A glutamate on a helix of phosphoglycerate mutase (2,3-diphosphoglycerate-dependent, from Lactobacillaceae) places a negative charge among isoleucine, leucine and histidine side chains. This helix, with the loop and strand that follow it, forms the target site for a 124-residue nanobody.

Target sequence: MKTVTVYLVRHGQTYFNRYNRMQGWSDSPLTPKGIADAHTAGKRLQSITFDHCYSSDRGRAIHTAEILLSHNINTHIPFSQTELFREEFYGYFEGEDAGKTWVFAGSSHGTKTYEDIIKEYSLDATKDFLNEVDATGDAESATEYWTRLAKGFKWLREQARDGDKVLMVSHGTTIRSIVDKFGEKKFDIMHSPLNGSITTIQLTEEGITVLDYNNSEGDIPE

Starting nanobody: EVQLVESGGGLVQPGGSLRLSCAASGFDFSGAYLSWVRQAPGKGLEWIGRIFQTGVAQYNPSLKSLVTISRDNSKNTLYLQMNSLRAEDTATYYCAKIRPGYVSGDNFEGYEYWGQGTTVTVSS

The two are predicted to dock like this:
Amino acid sequence: MKTVTVYLVRHGQTYFNRYNRMQGWSDSPLTPKGIADAHTAGKRLQSITFDHCYSSDRGRAIHTAEILLSHNINTHIPFSQTELFREEFYGYFEGEDAGKTWVFAGSSHGTKTYEDIIKEYSLDATKDFLNEVDATGDAESATEYWTRLAKGFKWLREQARDGDKVLMVSHGTTIRSIVDKFGEKKFDIMHSPLNGSITTIQLTEEGITVLDYNNSEGDIPE
Amino acid sequence: EVQLVESGGGLVQPGGSLRLSCAASGFDFSGAYLSWVRQAPGKGLEWIGRIFQTGVAQYNPSLKSLVTISRDNSKNTLYLQMNSLRAEDTATYYCAKIRPGYVSGDNFEGYEYWGQGTTVTVSS
């Protein structure tokens, strides 16, 4: 049975993170703190022999991945980008104030914050609530979102060999959503993973197992 | 037509410093990954380091403290700064473009275009 270990890293802090702005397919540069956090993560990962490195095709993820690779003792790690592990697409709301956006998305459902929507409904509901209020129809629904991620996991299983260790630089909501869906309620998904934190999952032919979530200081599972 | 042209080589005394340039044309330089590679007389190729599109660089661990790689996307130019040069740094220095989607470092099959090289001689 093929087993692939995936080390998911949330990209370093960006200016849109600092300003609390919606950042899905839109992009902003890493802050100095974001660059420093990527270097710290790179040092923590430096002795793991990765067989492949991928990032989403967003600049913040690419920049973070390049910093991680610059620290690794293995100088032969292949690196490429994929659209399939992007952050959620927020459609018309890309770049908007996140607090105001989630008030708007949740108001017809009796909620005032992103966290309240998760608590009262679900993380998937946040996607559908935003889709409902996006007059353009461009924001990803939960179904569209999971269709894209399912393609991503299928593609990754097809690329990887049994026993491969994969470094994947992705995004806060994507990592949080994976852990919410597959983590068997063992992890605190009421909080986003920290920028530069490491989440470890295993892919098998039959499913996904979450081994660790939002690791910023501890030993990393191998 | 892809071209990579190294310059800045020459004679330098031990302990000295030297900056090499690689002028690039014929491809999207800002999206490319590039390496510096050297070959001492009678020896094989030795990978010095590579630079990613964002300007992040990764180095051969044995040379890390001696070299700095940088790029100027506005001039389509790659640079190699070398310090505290020794006689053993005498070599021909090449810049090379990494094949899209390929492994770099000392896997030289992953390089699709090479410059002609520039010679550095470290001698009293």

All structures here are computed, and every verdict on binding comes from a prediction rather than a measurement. Numbering runs sequentially along each chain, without an antibody scheme.

The glutamate is Glu66, and at the start the binder surrounds it with Tyr33 from CDR1 and Phe52, Thr54 and Val56 from CDR2. CDR3 meets the target's loop at His76 and Pro78. Each mutant is made from, and compared with, the best design so far, called the template.

F52K, in CDR2, is predicted to weaken binding greatly. The template's Phe52 rests against target Glu66 and Leu69, whereas the lysine mutant cannot be placed reliably. A positive charge near a glutamate may look attractive, but a flexible lysine probably cannot replace the ring's broad nonpolar face.

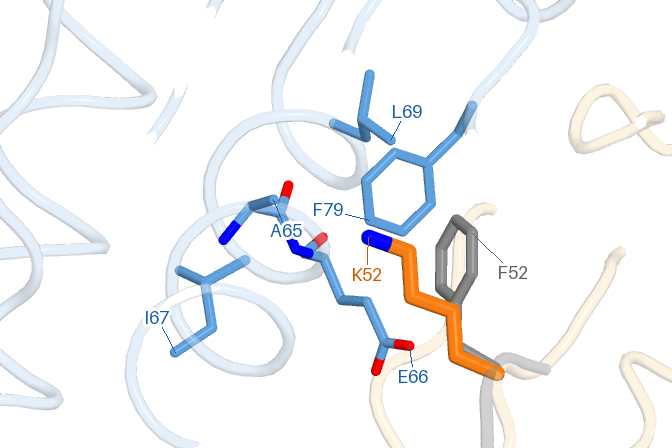
F52K laid onto the template's pose, with the old side chain gray, the new one orange, and target Ala65, Glu66, Ile67, Leu69 and Phe79 blue. Here and below, any dashes link polar atoms that lie close in one sampled model; only those that persist from model to model count as bonds in the text.

With T54Y, also in CDR2, the modelled interface improves greatly, and this mutant becomes the template. Thr54 lies against target His63 and Glu66, hydrogen bonding to the glutamate through both side chain and backbone. Tyrosine gives up the side-chain bond, keeps the rest, and extends to target Gly59 and Ile62. Covering more of the helix apparently outweighs the lost bond.

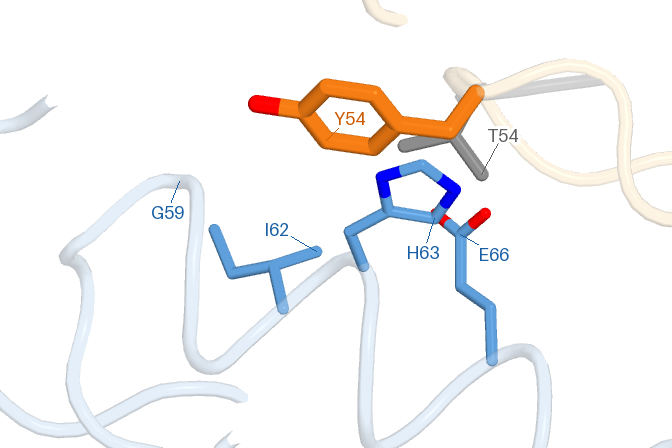
T54Y beside target Gly59, Ile62, His63 and Glu66.

Y59H leaves predicted binding about the same and is not kept. Tyr59 of CDR2 only grazes target Thr75, and histidine finds no lasting contact. A hydrogen bond from binder Gln58 to the backbone of target Leu69 also disappears, at no evident cost.

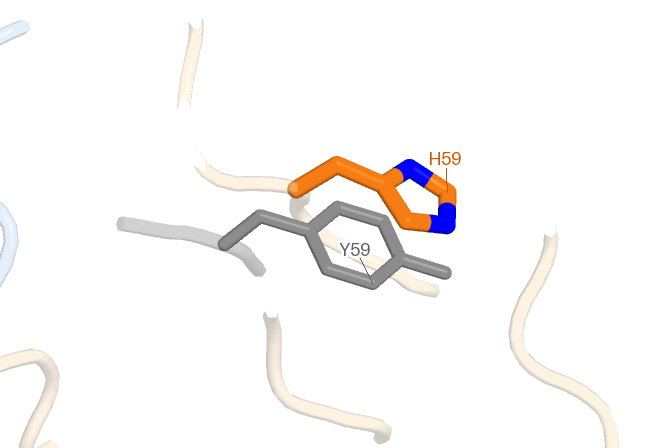
Y59H, with no target residue near enough to draw.

The Q53D mutant is predicted to bind far worse. Gln53 of CDR2 hydrogen bonds to target Glu66 through its backbone, and with aspartate no trustworthy pose emerges. Even a backbone contact can depend on the side chain: here a second carboxylate near Glu66 probably causes repulsion.

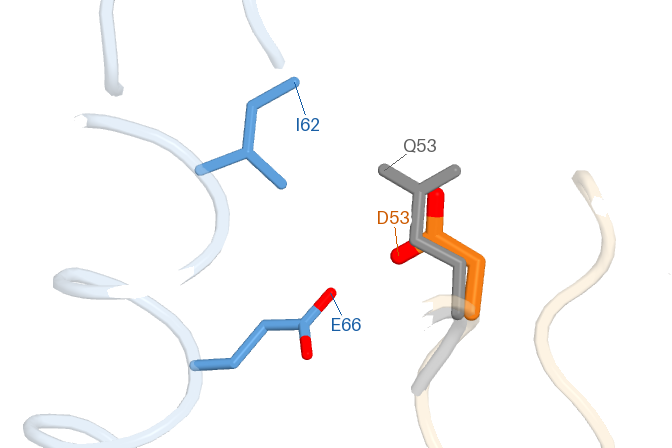
Q53D laid onto the template's pose, near target Ile62 and Glu66.

A57T is predicted to strengthen binding and joins the template. Alanine and threonine at this CDR2 position both merely brush target Ser70, while binder Gln58 loses its bond to the backbone of target Leu69. These contacts do not explain the gain.

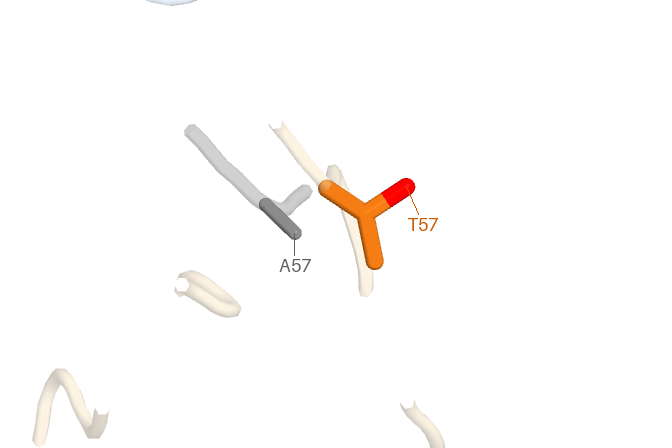
A57T, with no target residue within drawing distance.

In CDR3, G110K makes little difference to predicted binding, so glycine stays. Gly110 has only marginal contact with target His76, and lysine has no steady partner. This peripheral position seems to have room for a long, charged side chain but no use for it.

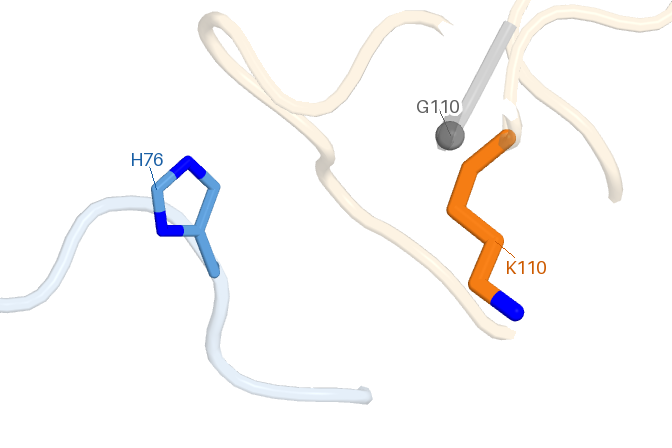
G110K near target His76.

After Y102M the modelled interface is about as good as before, and the template stands. Tyr102 of CDR3 leans on target His76 and Pro78, whereas methionine only skims Phe79. That ring's packing therefore appears dispensable.

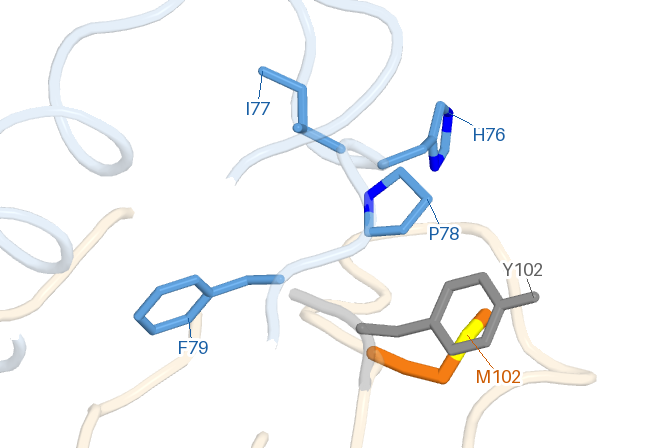
Y102M with target His76, Ile77, Pro78 and Phe79.

The neighbouring edit V103T improves the modelled interface and is carried forward. In the current template, Val103 sits against target Leu69, Ile77 and Phe79 and shares a backbone-to-backbone hydrogen bond with Ile77. Threonine hydrogen bonds to the Ile77 backbone without that packing, and binder Tyr33 stops packing against target Glu66. Threonine has nearly valine's shape, with a hydroxyl in place of a methyl, which may better suit the target's polar main chain.

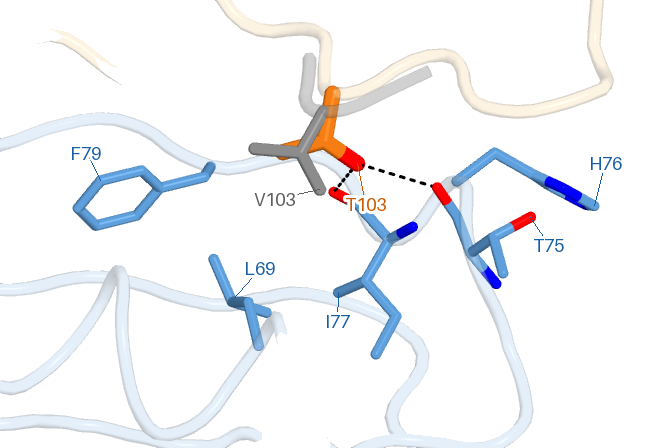
V103T among target Leu69, Thr75, His76, Ile77 and Phe79.

S104Y, one step further along CDR3, is predicted to weaken binding sharply. Serine and tyrosine alike make only glancing contact with target Thr75 and His76, while binder Gln58 regains its bond to the target's Leu69 backbone and packs against Thr75. The contacts offer no clear cause, though a bulky ring might disturb the shape of CDR3.

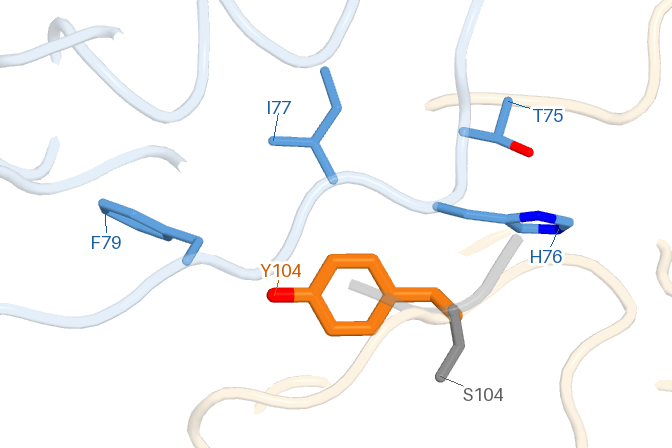
S104Y beside target Thr75, His76, Ile77 and Phe79.

Back in CDR2, the Y54S mutant is predicted to bind worse. Serine keeps the contact with target His63 and the backbone bond to Glu66, and adds a side-chain bond to that glutamate, but loses the packing against Gly59, Ile62 and Glu66. Nearby, binder Phe52 leaves target Leu69, and binder Gln53 and Val56 lose their contacts with Glu66, although binder Tyr33 packs against it again. As with threonine, a small hydroxyl side chain seems a poor substitute for the ring's coverage.

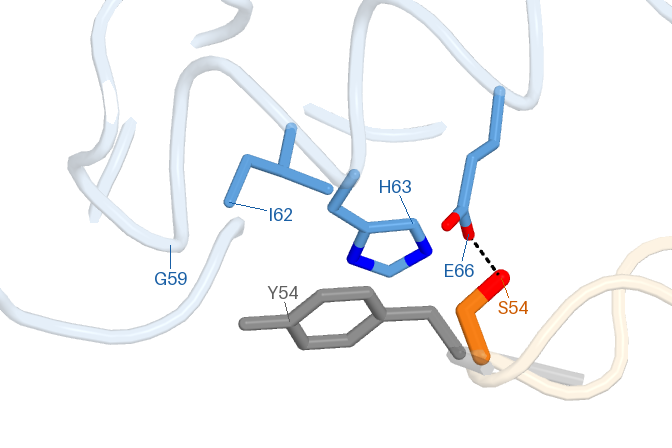
Y54S facing target Gly59, Ile62, His63 and Glu66.

With S104P the modelled interface deteriorates severely. Proline's backbone gains a hydrogen bond to target His76, which serine only brushes, and binder Gln58 again bonds to the target's Leu69 backbone, but binder Asn107 loses its packing against His76. Proline restricts the backbone and lacks an amide hydrogen. Taken with the tyrosine result, this suggests that CDR3 needs a small, adaptable residue here.

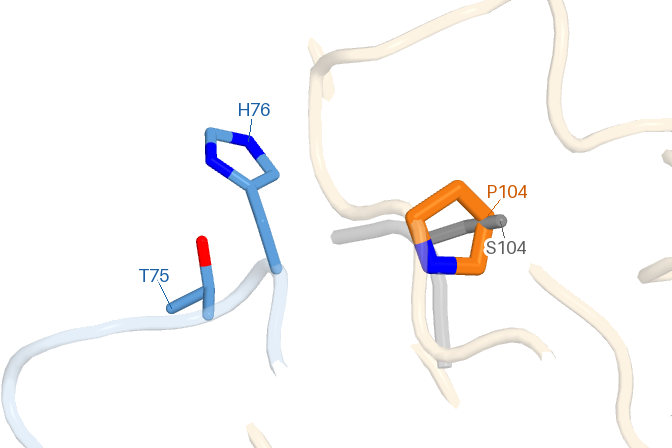
S104P next to target Thr75 and His76.

N107D, in CDR3, is predicted to weaken binding. Both side chains lie against target His76, but binder Phe52 loses contact with target Leu69. Since asparagine and aspartate are almost the same shape, the added charge or the missing amide donor is the likely cause.

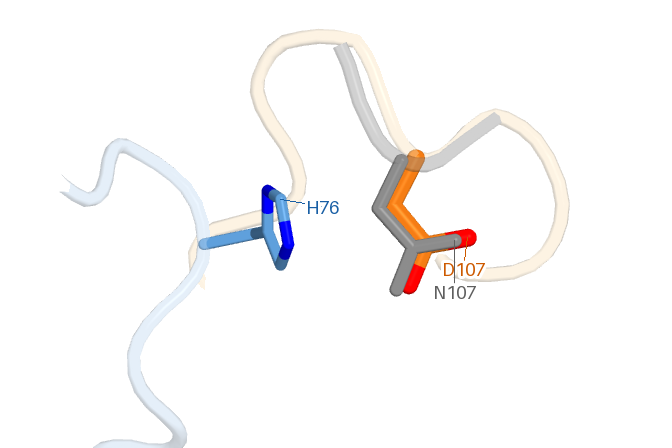
N107D against target His76.

The F52H mutant is predicted to bind much worse. Histidine preserves phenylalanine's contact with target Glu66 but not the one with Leu69. Both lysine and a smaller, polar ring fare badly at this CDR2 position, which points to a need for hydrophobic surface.

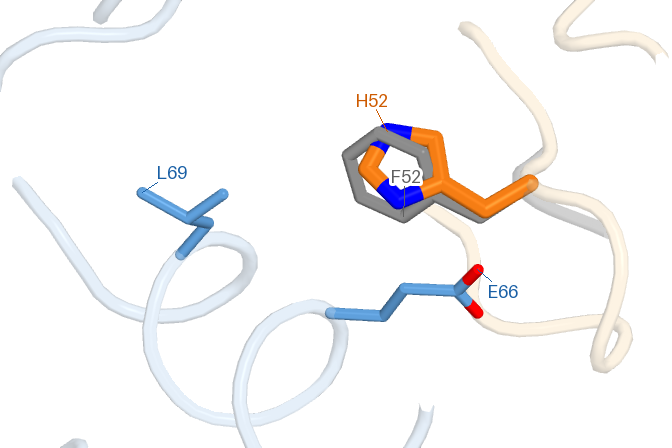
F52H with target Glu66 and Leu69.

Q58L leaves predicted binding essentially level, and glutamine is retained. In this template, Gln58 of CDR2 rests on target Ser70 and hydrogen bonds to the backbones of Ser70 and Asn72. Leucine instead settles against target Thr75, while binder Trp47 loses Thr75 and binder Phe52 loses target Leu69. The new nonpolar contact may roughly offset these losses.

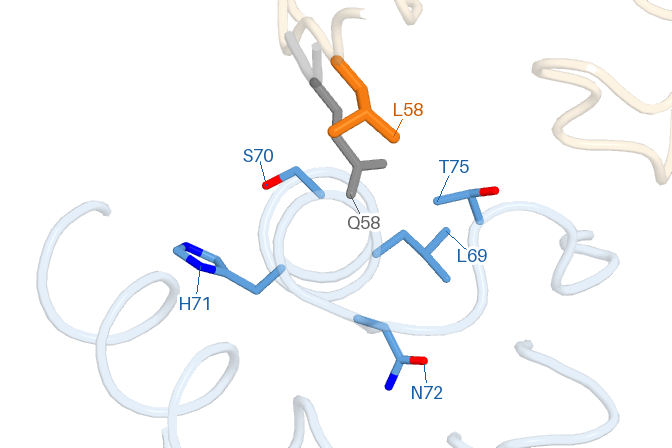
Q58L near target Leu69, Ser70, His71, Asn72 and Thr75.

Under R50Y the modelled interface deteriorates greatly. Arg50 of CDR2 lies along target Thr75 and hydrogen bonds to its backbone, whereas tyrosine holds no stable contact. Binder Tyr33 switches its hydrogen bond from target Glu66 to Gln81, binder Phe52 moves from target Leu69 to Phe79, binder Gln53 picks up target Ile62, and binder Trp47 leaves Thr75. So wide a rearrangement suggests that arginine's long reach to the loop helps align the whole nanobody.

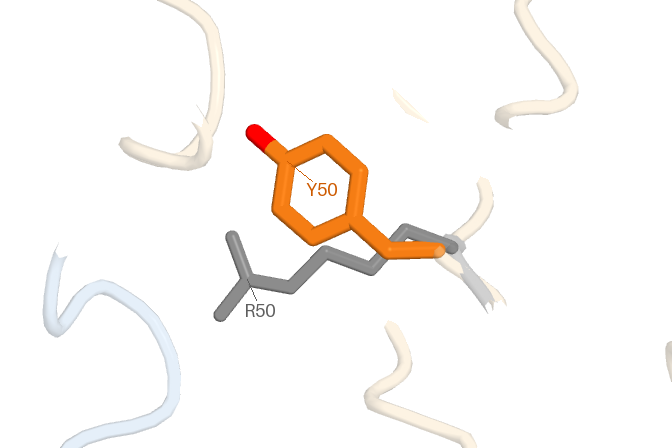
R50Y, with the template laid onto the mutant's pose and no target residue close enough to draw.

The best design overall is T54Y/A57T/V103T, which has a confidently modelled interface and is predicted to bind far better than the start.

Final sequence: EVQLVESGGGLVQPGGSLRLSCAASGFDFSGAYLSWVRQAPGKGLEWIGRIFQYGVTQYNPSLKSLVTISRDNSKNTLYLQMNSLRAEDTATYYCAKIRPGYTSGDNFEGYEYWGQGTTVTVSS

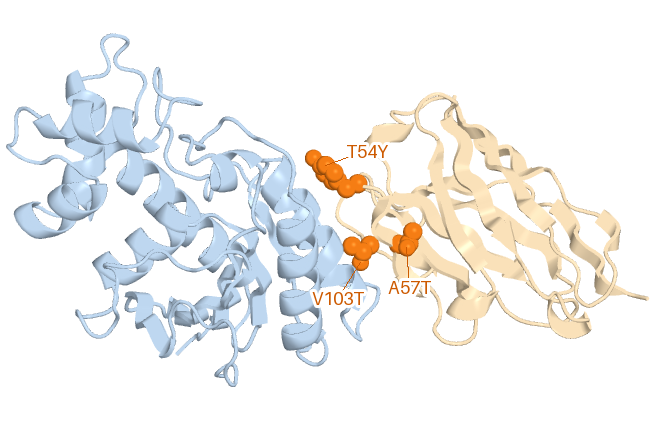
The whole final complex, with the target pale blue, the binder pale orange and the T54Y/A57T/V103T side chains as orange spheres.

On the target's helix, the predictions favor surrounding Glu66 with uncharged hydrogen-bond donors and broad nonpolar surfaces. Binder Tyr33 and the backbones of Gln53 and Tyr54 supply the bonds. Binder position 52 calls for a hydrophobic ring that reaches target Leu69, and position 54 for a large aromatic that extends to target Gly59 and Ile62. Threonine is preferred to alanine at binder position 57, for reasons the contacts leave open.

Along the target's loop and strand, the predictions favor hydrogen bonds to the main chain: binder Arg50 and Gly105 with target Thr75, binder Thr103 with target Ile77, and binder Gly101 with target Phe79. Target His76 is met by the binder's Asp106 and a neutral Asn107. Binder positions 58, 59, 102 and 110 each tolerate the one replacement tried, without gain. The changes to avoid in the binder are an acid at 53 or 107, a polar or charged residue at 52, a small side chain at 54, a bulky ring or proline at 104, and tyrosine in place of Arg50.